# Fitting an antibody to an HMG box

The surface this antibody Fv covered was a mostly helical stretch of an HMG box domain-containing protein from *Acrobeloides nanus*. Leucines and alanines made one part of it greasy, while lysines and glutamates gave another part its charge.

Target sequence: MTAKKSAKDSNAPKRPMSAYFFFVQDARPRLTQQGLKGPALLKASGVEWKELSPQQKAKFEVQAKDAKAKYEKEMAEYKAAK

Starting antibody: VH: QVQLTESGPGLVAPSQSLSITCTVSGFSLTDYAMHWVRQPPGKGLEWLVVIIADDDTSYNSALKSRLSISKDNSKSQVFLKMNSLQTDDTAMYYCARSGGVFYWGQGTTLTVSS VL: DIELTQSPATLSVTPGDSVSLSCRASQSVLSILHWYQQKSHESPRLLIKYASARDSGIPSRFSGSGSGTDFTLSINSVETEDFGMYFCQQRSPGQSTFGGGTKLEIK

The two are predicted to dock like this:
């Protein structure tokens, strides 16, 4: 399964999410229940993220590592199809 | 079950240094940020400093040259030190646990007087 | 630094009155603003988080509103246990500031 390379190619692999954005997704239901949305939800997430320990960040770092590995593999396959 | 207890010298002479300890129970310092806040008698709250669970720190810029924070995870203790005390450093000193919103200790009074 | 200005400095009321306390930020804090009650010789007690969400166990006569720079704490029908100091707090990553407080006292 190979993707064809071109400018703005819709078949190009999508960029992987960061650990922070995985955390935002995880926190969103709770923060939404407290009345936050949009920019306020993102700022509250940033306040919490800054204060998390490496141990508390670990599952999000694993998710980001897995997403990056998938992206790199898919990008290599995409480029090889030139 | 979460408890934060501040302890310190109570009375200190001007120009000397403050050392206050926050002893915690019911949680691990490896999991939470810890803040110090003070309150002069009859006045408002002034944020001083945070130590993040991974030992990164951030200080109130007006007081940074006189403050330091450290902790001992194995003893469940956070330490505040402040140099060059003056009478207007007289205040109640609180530690607070944070994961976003503060959980406050009981406070300990420091009086700086000749 | 973000400054929080609370007004009035002192508010004298009779039990049963309804009141509003103001907190104004020098720049937008979005909704990352909390309200505390503090009685004499006690630590601050969280009332409202994120501008409008009551903390667990806080009576419904307390409510918060606002976003951005202008915030209000409202107390509907003040009770005798409500007298004391009220503070607002903003949070930024690794940082916080507090308002100067409003003293709610019996008339």
């Amino acid at each position: 399964m190979t993707a064809k390379k071109s400018a703005k190619d819709s078949n190009a692999p999508k960029r992987p999410m960061s650990a922070y954005f995985f955390f935002v997704q995880d926190a969103r239901p709770r923060l939404t229940q407290q009345g936050l949305k949009g920019p306020a939800l993102l700022k509250a997430s940033g306040v919490e993220w800054k204060e998390l320990s490496p141990q508390q960040k670990a599952k999000f770092e694993v998710q980001a590592k897995d997403a990056k590995a998938k992206y790199e593999k898919e990008m290599a396959e995409y480029k090889a199809a030139k | 079950q979460v408890q934060l207890t501040e302890s310190g010298p109570g009375l200190v002479a001007p120009s000397q240094s403050l050392s206050i300890t926050c002893t915690v129970s019911g949680f691990s310092l490896t999991d939470y940020a810890m803040h110090w806040v003070r309150q002069p008698p009859g006045k408002g709250l002034e944020w001083l400093v945070v130590i993040i669970a991974d030992d990164d720190t951030s200080y109130n810029s007006a007081l940074k040259s006189r403050l330091s924070i450290s902790k001992d995870n194995s003893k469940s203790q956070v330490f505040l030190k402040m140099n060059s005390l003056q009478t207007d450093d007289t205040a109640m000193y609180y530690c607070a646990r944070s994961g976003g919103v503060f959980y406050w200790g009981q406070g300990t009074t420091l009086t700086v007087s000749s | 630094d973000i400054e929080l200005t609370q007004s009035p400095a002192t508010l004298s009321v009779t039990p049963g009155d309804s009141v509003s306390l103001s907190c104004r930020a020098s720049q937008s804090v979005l909704s990352i603003l909390h309200w505390y009650q503090q009685k004499s010789h006690e630590s601050p007690r969280l009332l409202i988080k994120y501008a409008s969400a009551r903390d667990s166990g806080i009576p419904s006569r307390f409510s918060g509103s606002g976003s951005g720079t202008d915030f209000t704490l409202s107390i509907n029908s003040v009770e005798t246990e409500d007298f004391g100091m009220y503070f607002c707090q903003q949070r930024s990553p690794g940082q916080s500031t507090f308002g100067g407080g409003t003293k709610l006292e019996i008339k």

Residues are numbered sequentially along each chain, not by an antibody scheme, and the antibody's are labelled heavy or light. At the start, the light chain covered target residues from L31 to E51, and the heavy chain reached from target K50 to Q56. All structures and binding effects here were computed, so experiments might tell a different story. A script chose the mutations, and each mutant was compared with the parent, the best design up to that point.

## 1. Light Y50F

Per the model, light Y50F probably lowered affinity sharply. In CDR-L2, the tyrosine had rested against target L31, Q34, L36 and A44. With phenylalanine, the antibody could not be placed reliably. Only a hydroxyl had been removed, which suggested a polar role for the ring's tip. The starting design remained the parent.

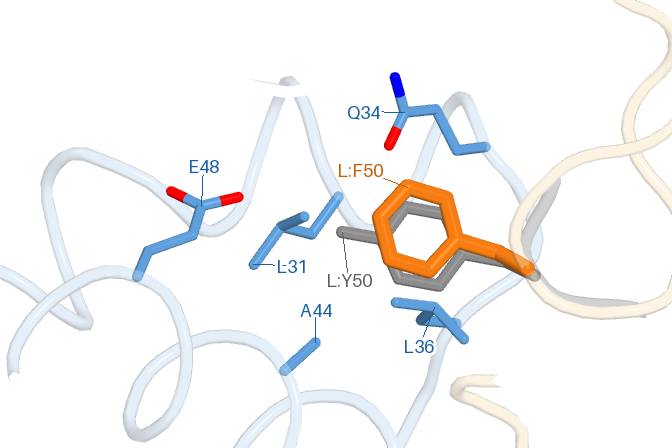
Light Y50F, overlaid on the parent's pose, with the old side chain gray, the new one orange and target L31, Q34, L36, A44 and E48 blue. Each close-up shows one of several predicted models, with close polar atoms joined by dashes; the description keeps to bonds found in a majority of the models.

## 2. Heavy D31N / light S31A

With heavy D31N / light S31A, predicted binding improved. Heavy N31 in CDR-H1 kept the backbone hydrogen bond to target Q56, and light A31, like the serine, only grazed target L36 and A40. Heavy T30 lost its backbone hydrogen bond to target S53. These contacts did not explain the gain, and neither mutation could be credited alone. Both were carried forward.

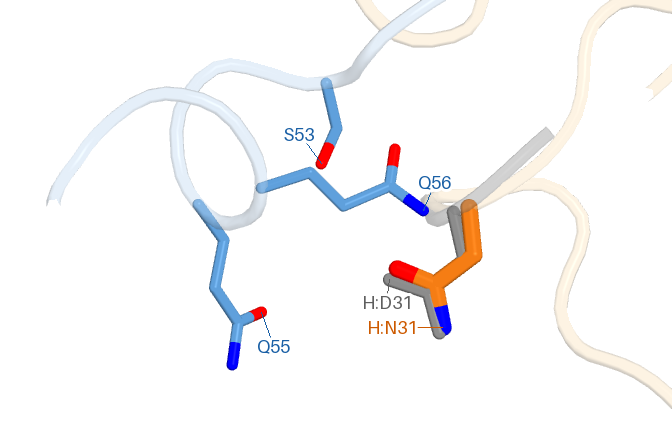
Heavy D31N beside target S53, Q55 and Q56.

## 3. Heavy H35I/I52Q

In the computational screen, heavy H35I/I52Q was predicted to leave binding about unchanged. Isoleucine could not replace the histidine's hydrogen bond to target E51, and heavy position 52 in CDR-H2 switched its contact from target E51 to K50. Either that bond was dispensable or the new contact compensated. The parent stayed.

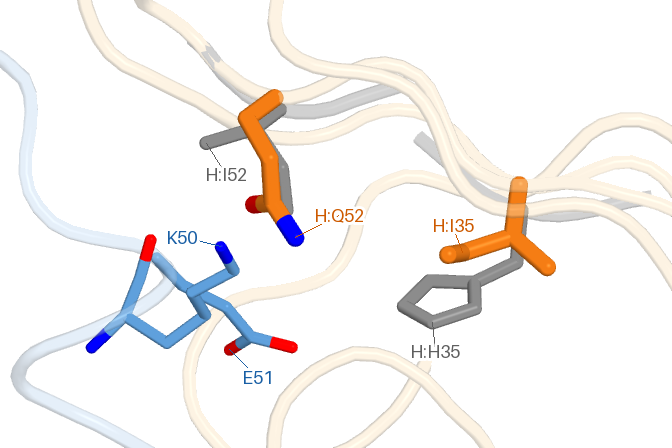
Heavy H35I/I52Q with target K50 and E51.

## 4. Light V29T/Y50W

The light V29T/Y50W mutant was predicted to bind worse and was dropped. Light position 29 only brushed target K43 either way. The tryptophan hydrogen-bonded to target Q34 and lay against L36, A44 and E48, but lost L31. Heavy G100 also gained a backbone hydrogen bond to target E51. Despite these additions, the larger ring may have fitted less well, or the threonine may have disturbed CDR-L1.

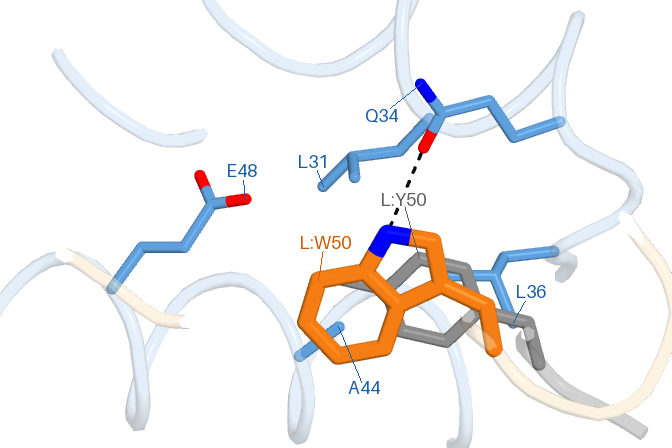
Light Y50W among target L31, Q34, L36, A44 and E48.

## 5. Light S28R/Y50F

Checked in silico, light S28R/Y50F looked like a major downgrade and was discarded. No dependable binding arrangement emerged. Light S28 had scarcely reached target K43, whereas light Y50 had sat against the patch around target L36. Since Y50F had been so damaging alone, it was the likelier cause.

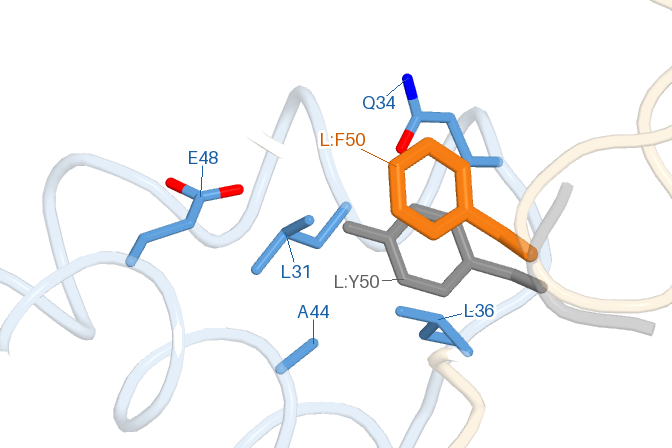
Light Y50F, overlaid on the parent's pose, near target L31, Q34, L36, A44 and E48.

## 6. Heavy G100A / light P93K

The model suggested that heavy G100A / light P93K greatly reduced affinity, and it gave no trustworthy complex. Light P93 in CDR-L3 had nestled against target G46, V47 and K50, while heavy G100 skimmed target E48 and E51. Lysine might have repelled target K50, or alanine might have strained a CDR-H3 turn that needed glycine. Neither mutation was kept.

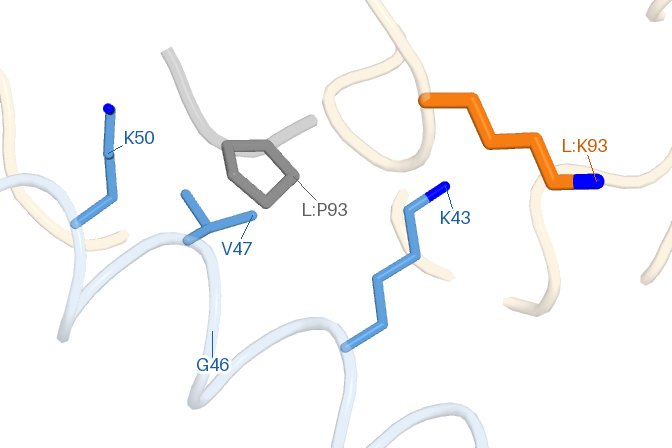
Light P93K, overlaid on the parent's pose, with target K43, G46, V47 and K50.

## 7. Light L30G

With light L30G, modelled binding weakened drastically. This CDR-L1 leucine had covered target P39, A40 and K43, and without it the antibody's position became uncertain. Glycine offers no side chain to bury, so lost hydrophobic packing was a plausible cause. The parent kept its leucine.

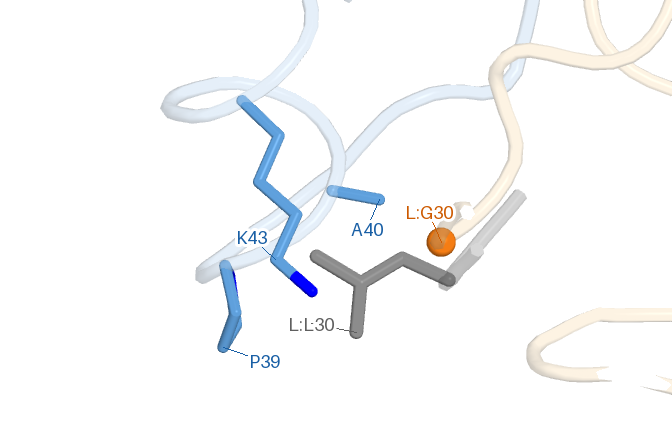
Light L30G facing target P39, A40 and K43.

## 8. Heavy I52Y/D55G

The screen predicted that heavy I52Y/D55G would weaken binding, so the parent stood. Tyrosine added target K50 to the isoleucine's contact with E51, while heavy position 55 had no lasting contact before or after. Hydrogen bonds appeared from the heavy G100 backbone to target E51 and from light S92 to target K43, but light P93 lost target K50. The contacts offered no clear reason for the decline.

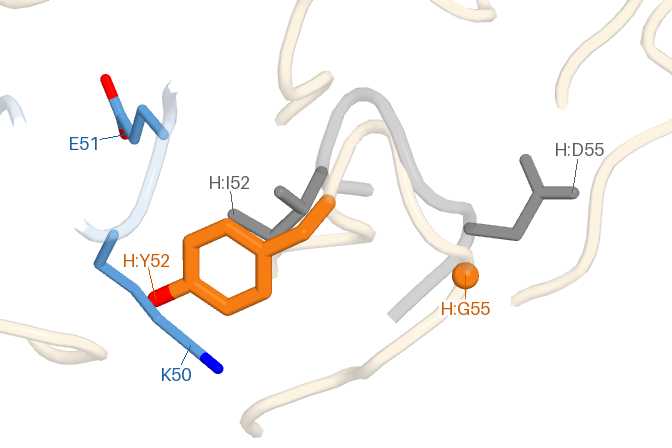
Heavy I52Y/D55G with target K50 and E51.

## 9. Heavy A33G / light S92G

The heavy A33G / light S92G mutant was computed to bind far worse and was rejected. Heavy A33 had pressed against target E51, and light S92 had lightly touched target K43 and V47. The mutant had no convincing placement, perhaps because the glycines loosened their loops or because the alanine's methyl group was missed.

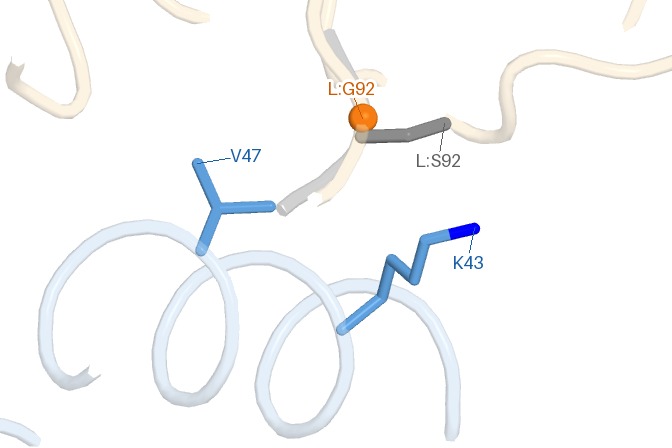
Light S92G near target K43 and V47.

## 10. Heavy G99L

Tested in silico, heavy G99L looked like an upgrade and became the parent. The CDR-H3 glycine had hardly reached target E48 and E51, but leucine settled against E51 and L52, probably burying more nonpolar surface. Neighbouring heavy G100 gained a backbone hydrogen bond to target E51, although mutants 4 and 8 had shown that this bond did not guarantee improvement.

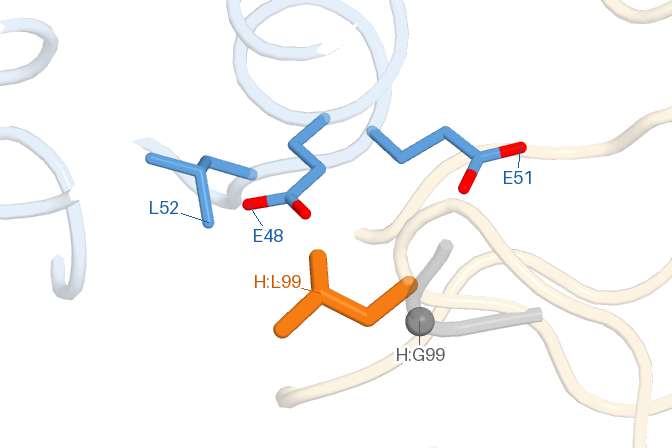
Heavy G99L beside target E48, E51 and L52.

## 11. Heavy S98G / light L30R

According to the model, heavy S98G / light L30R probably cut affinity severely, and no reliable complex was found. Glycine removed the hydroxyl that had bonded to target E51, while arginine put a positive charge where leucine had met target P39, A40 and the positively charged K43. Either could have done the damage, and both were discarded.

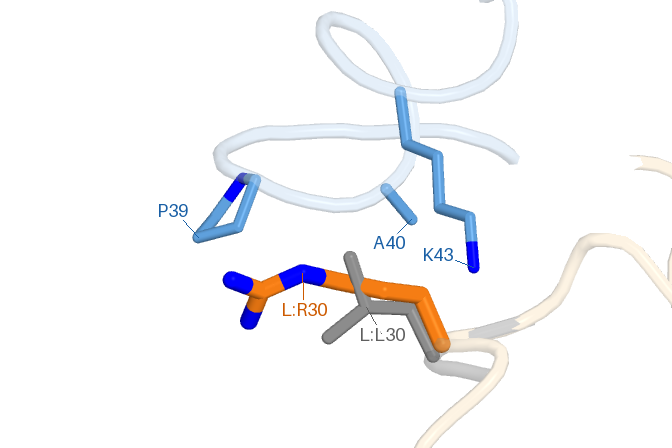
Light L30R facing target P39, A40 and K43.

## 12. Heavy D54M

With heavy D54M, predicted binding held roughly steady. Aspartate and methionine both leaned on target P54, suggesting that this CDR-H2 contact did not depend on charge. The parent retained aspartate.

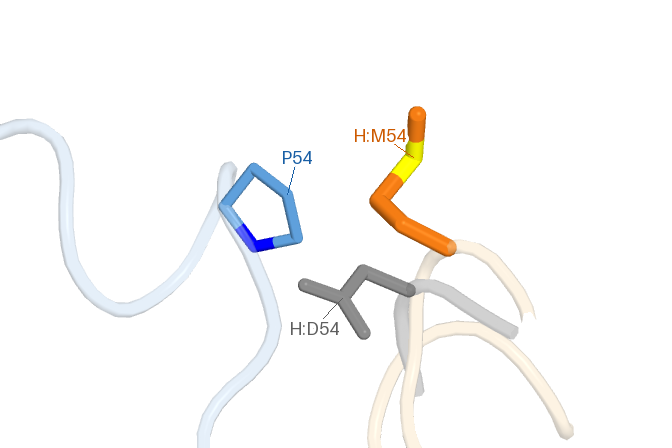
Heavy D54M next to target P54.

## 13. Light L30V/Y50F

In the screen, light L30V/Y50F was predicted to weaken binding greatly. The shorter valine kept target A40 and K43 but lost P39. Phenylalanine kept target Q34 and L36 but lost L31 and A44. This thinner coverage agreed with the earlier losses at both positions, though valine's share could not be separated. The parent was unchanged.

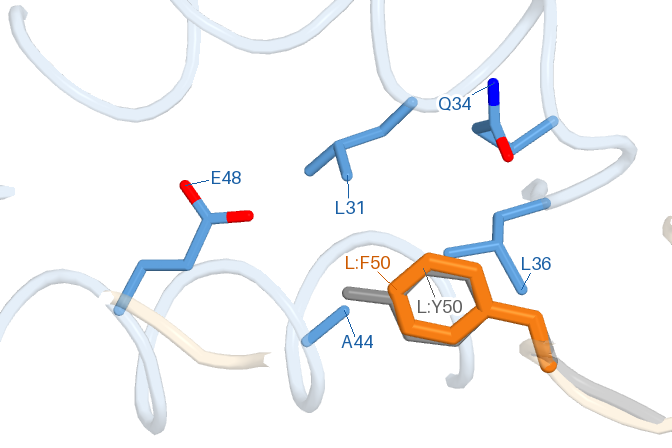
Light Y50F among target L31, Q34, L36, A44 and E48.

## 14. Heavy I52F / light D55N

The heavy I52F / light D55N mutant was a keeper, predicted to bind better. Phenylalanine spanned target K50 and E51, where isoleucine had met only E51, while light P93 let go of target G46 and K50. Light position 55 made no persistent contact in either form. A ring can lie along a lysine's hydrocarbon stem, but tyrosine had made the same contacts in mutant 8, which fared worse. The difference could have come from the hydroxyl or from the accompanying mutations.

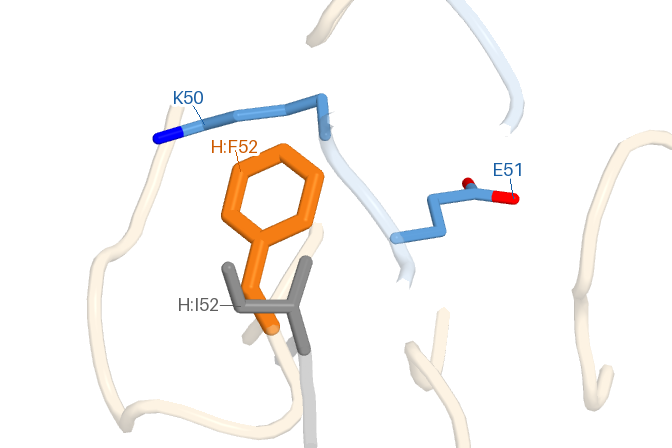
Heavy I52F with target K50 and E51.

## 15. Heavy L99W/G100N

Checked computationally, heavy L99W/G100N looked like a steep downgrade and was dropped. Tryptophan held on to target L52 but lost E51. Asparagine only skirted target R30, E48 and E51, without the glycine's backbone hydrogen bond to E51. The bulkier pair may have shifted CDR-H3 off that glutamate.

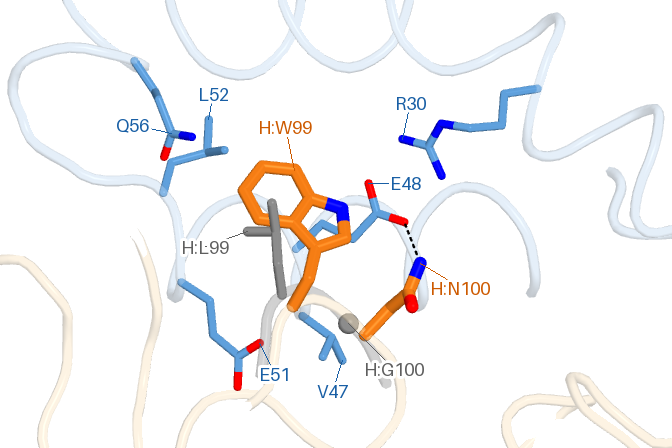
Heavy L99W/G100N with target R30, V47, E48, E51, L52 and Q56.

## What this target wanted

The best design was mutant 14, carrying heavy D31N/I52F/G99L and light S31A/D55N. It was predicted to bind far better than the start, with moderate confidence in the modelled interface.

Final antibody: VH: QVQLTESGPGLVAPSQSLSITCTVSGFSLTNYAMHWVRQPPGKGLEWLVVIFADDDTSYNSALKSRLSISKDNSKSQVFLKMNSLQTDDTAMYYCARSLGVFYWGQGTTLTVSS VL: DIELTQSPATLSVTPGDSVSLSCRASQSVLAILHWYQQKSHESPRLLIKYASARNSGIPSRFSGSGSGTDFTLSINSVETEDFGMYFCQQRSPGQSTFGGGTKLEIK

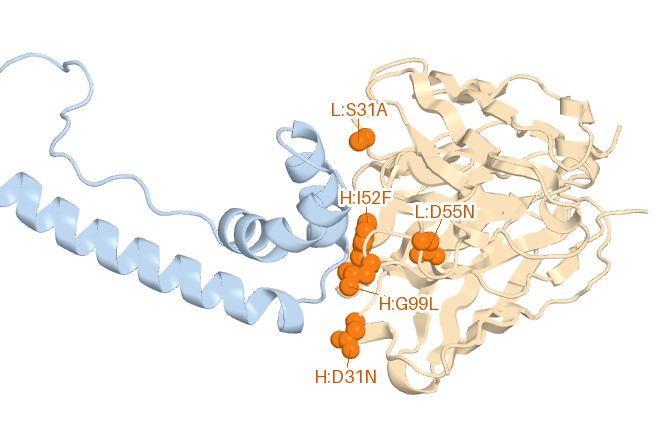
The whole final complex, with the target pale blue, the antibody pale orange and side chains that differ from the start as orange spheres.

The predictions favored surrounding target E51. Light R91 supplied a salt bridge, and heavy H35, S98 and the G100 backbone supplied hydrogen bonds, though H35 appeared replaceable in one pairing. Nonpolar heavy A33, F52 and L99 closed in around the glutamate, and L99, which also reached target L52, was the only gain traced to a single mutation. Nearby, heavy D56 paired its negative charge with target K50, while heavy position 54 accepted aspartate or methionine.

On the greasier side, the predictions favored leucine at light 30, against target P39, A40 and K43. They also favored tyrosine at light 50, which covered target L31, Q34, L36 and A44 and, in the final design, hydrogen-bonded to E48. They argued against any other ring tried there, and against stripping light L30 to glycine. Less certainly, because these mutations came in pairs, they disfavored glycine at heavy 33 or 98, extra bulk at heavy 100, and new positive charges beside target K43 or K50.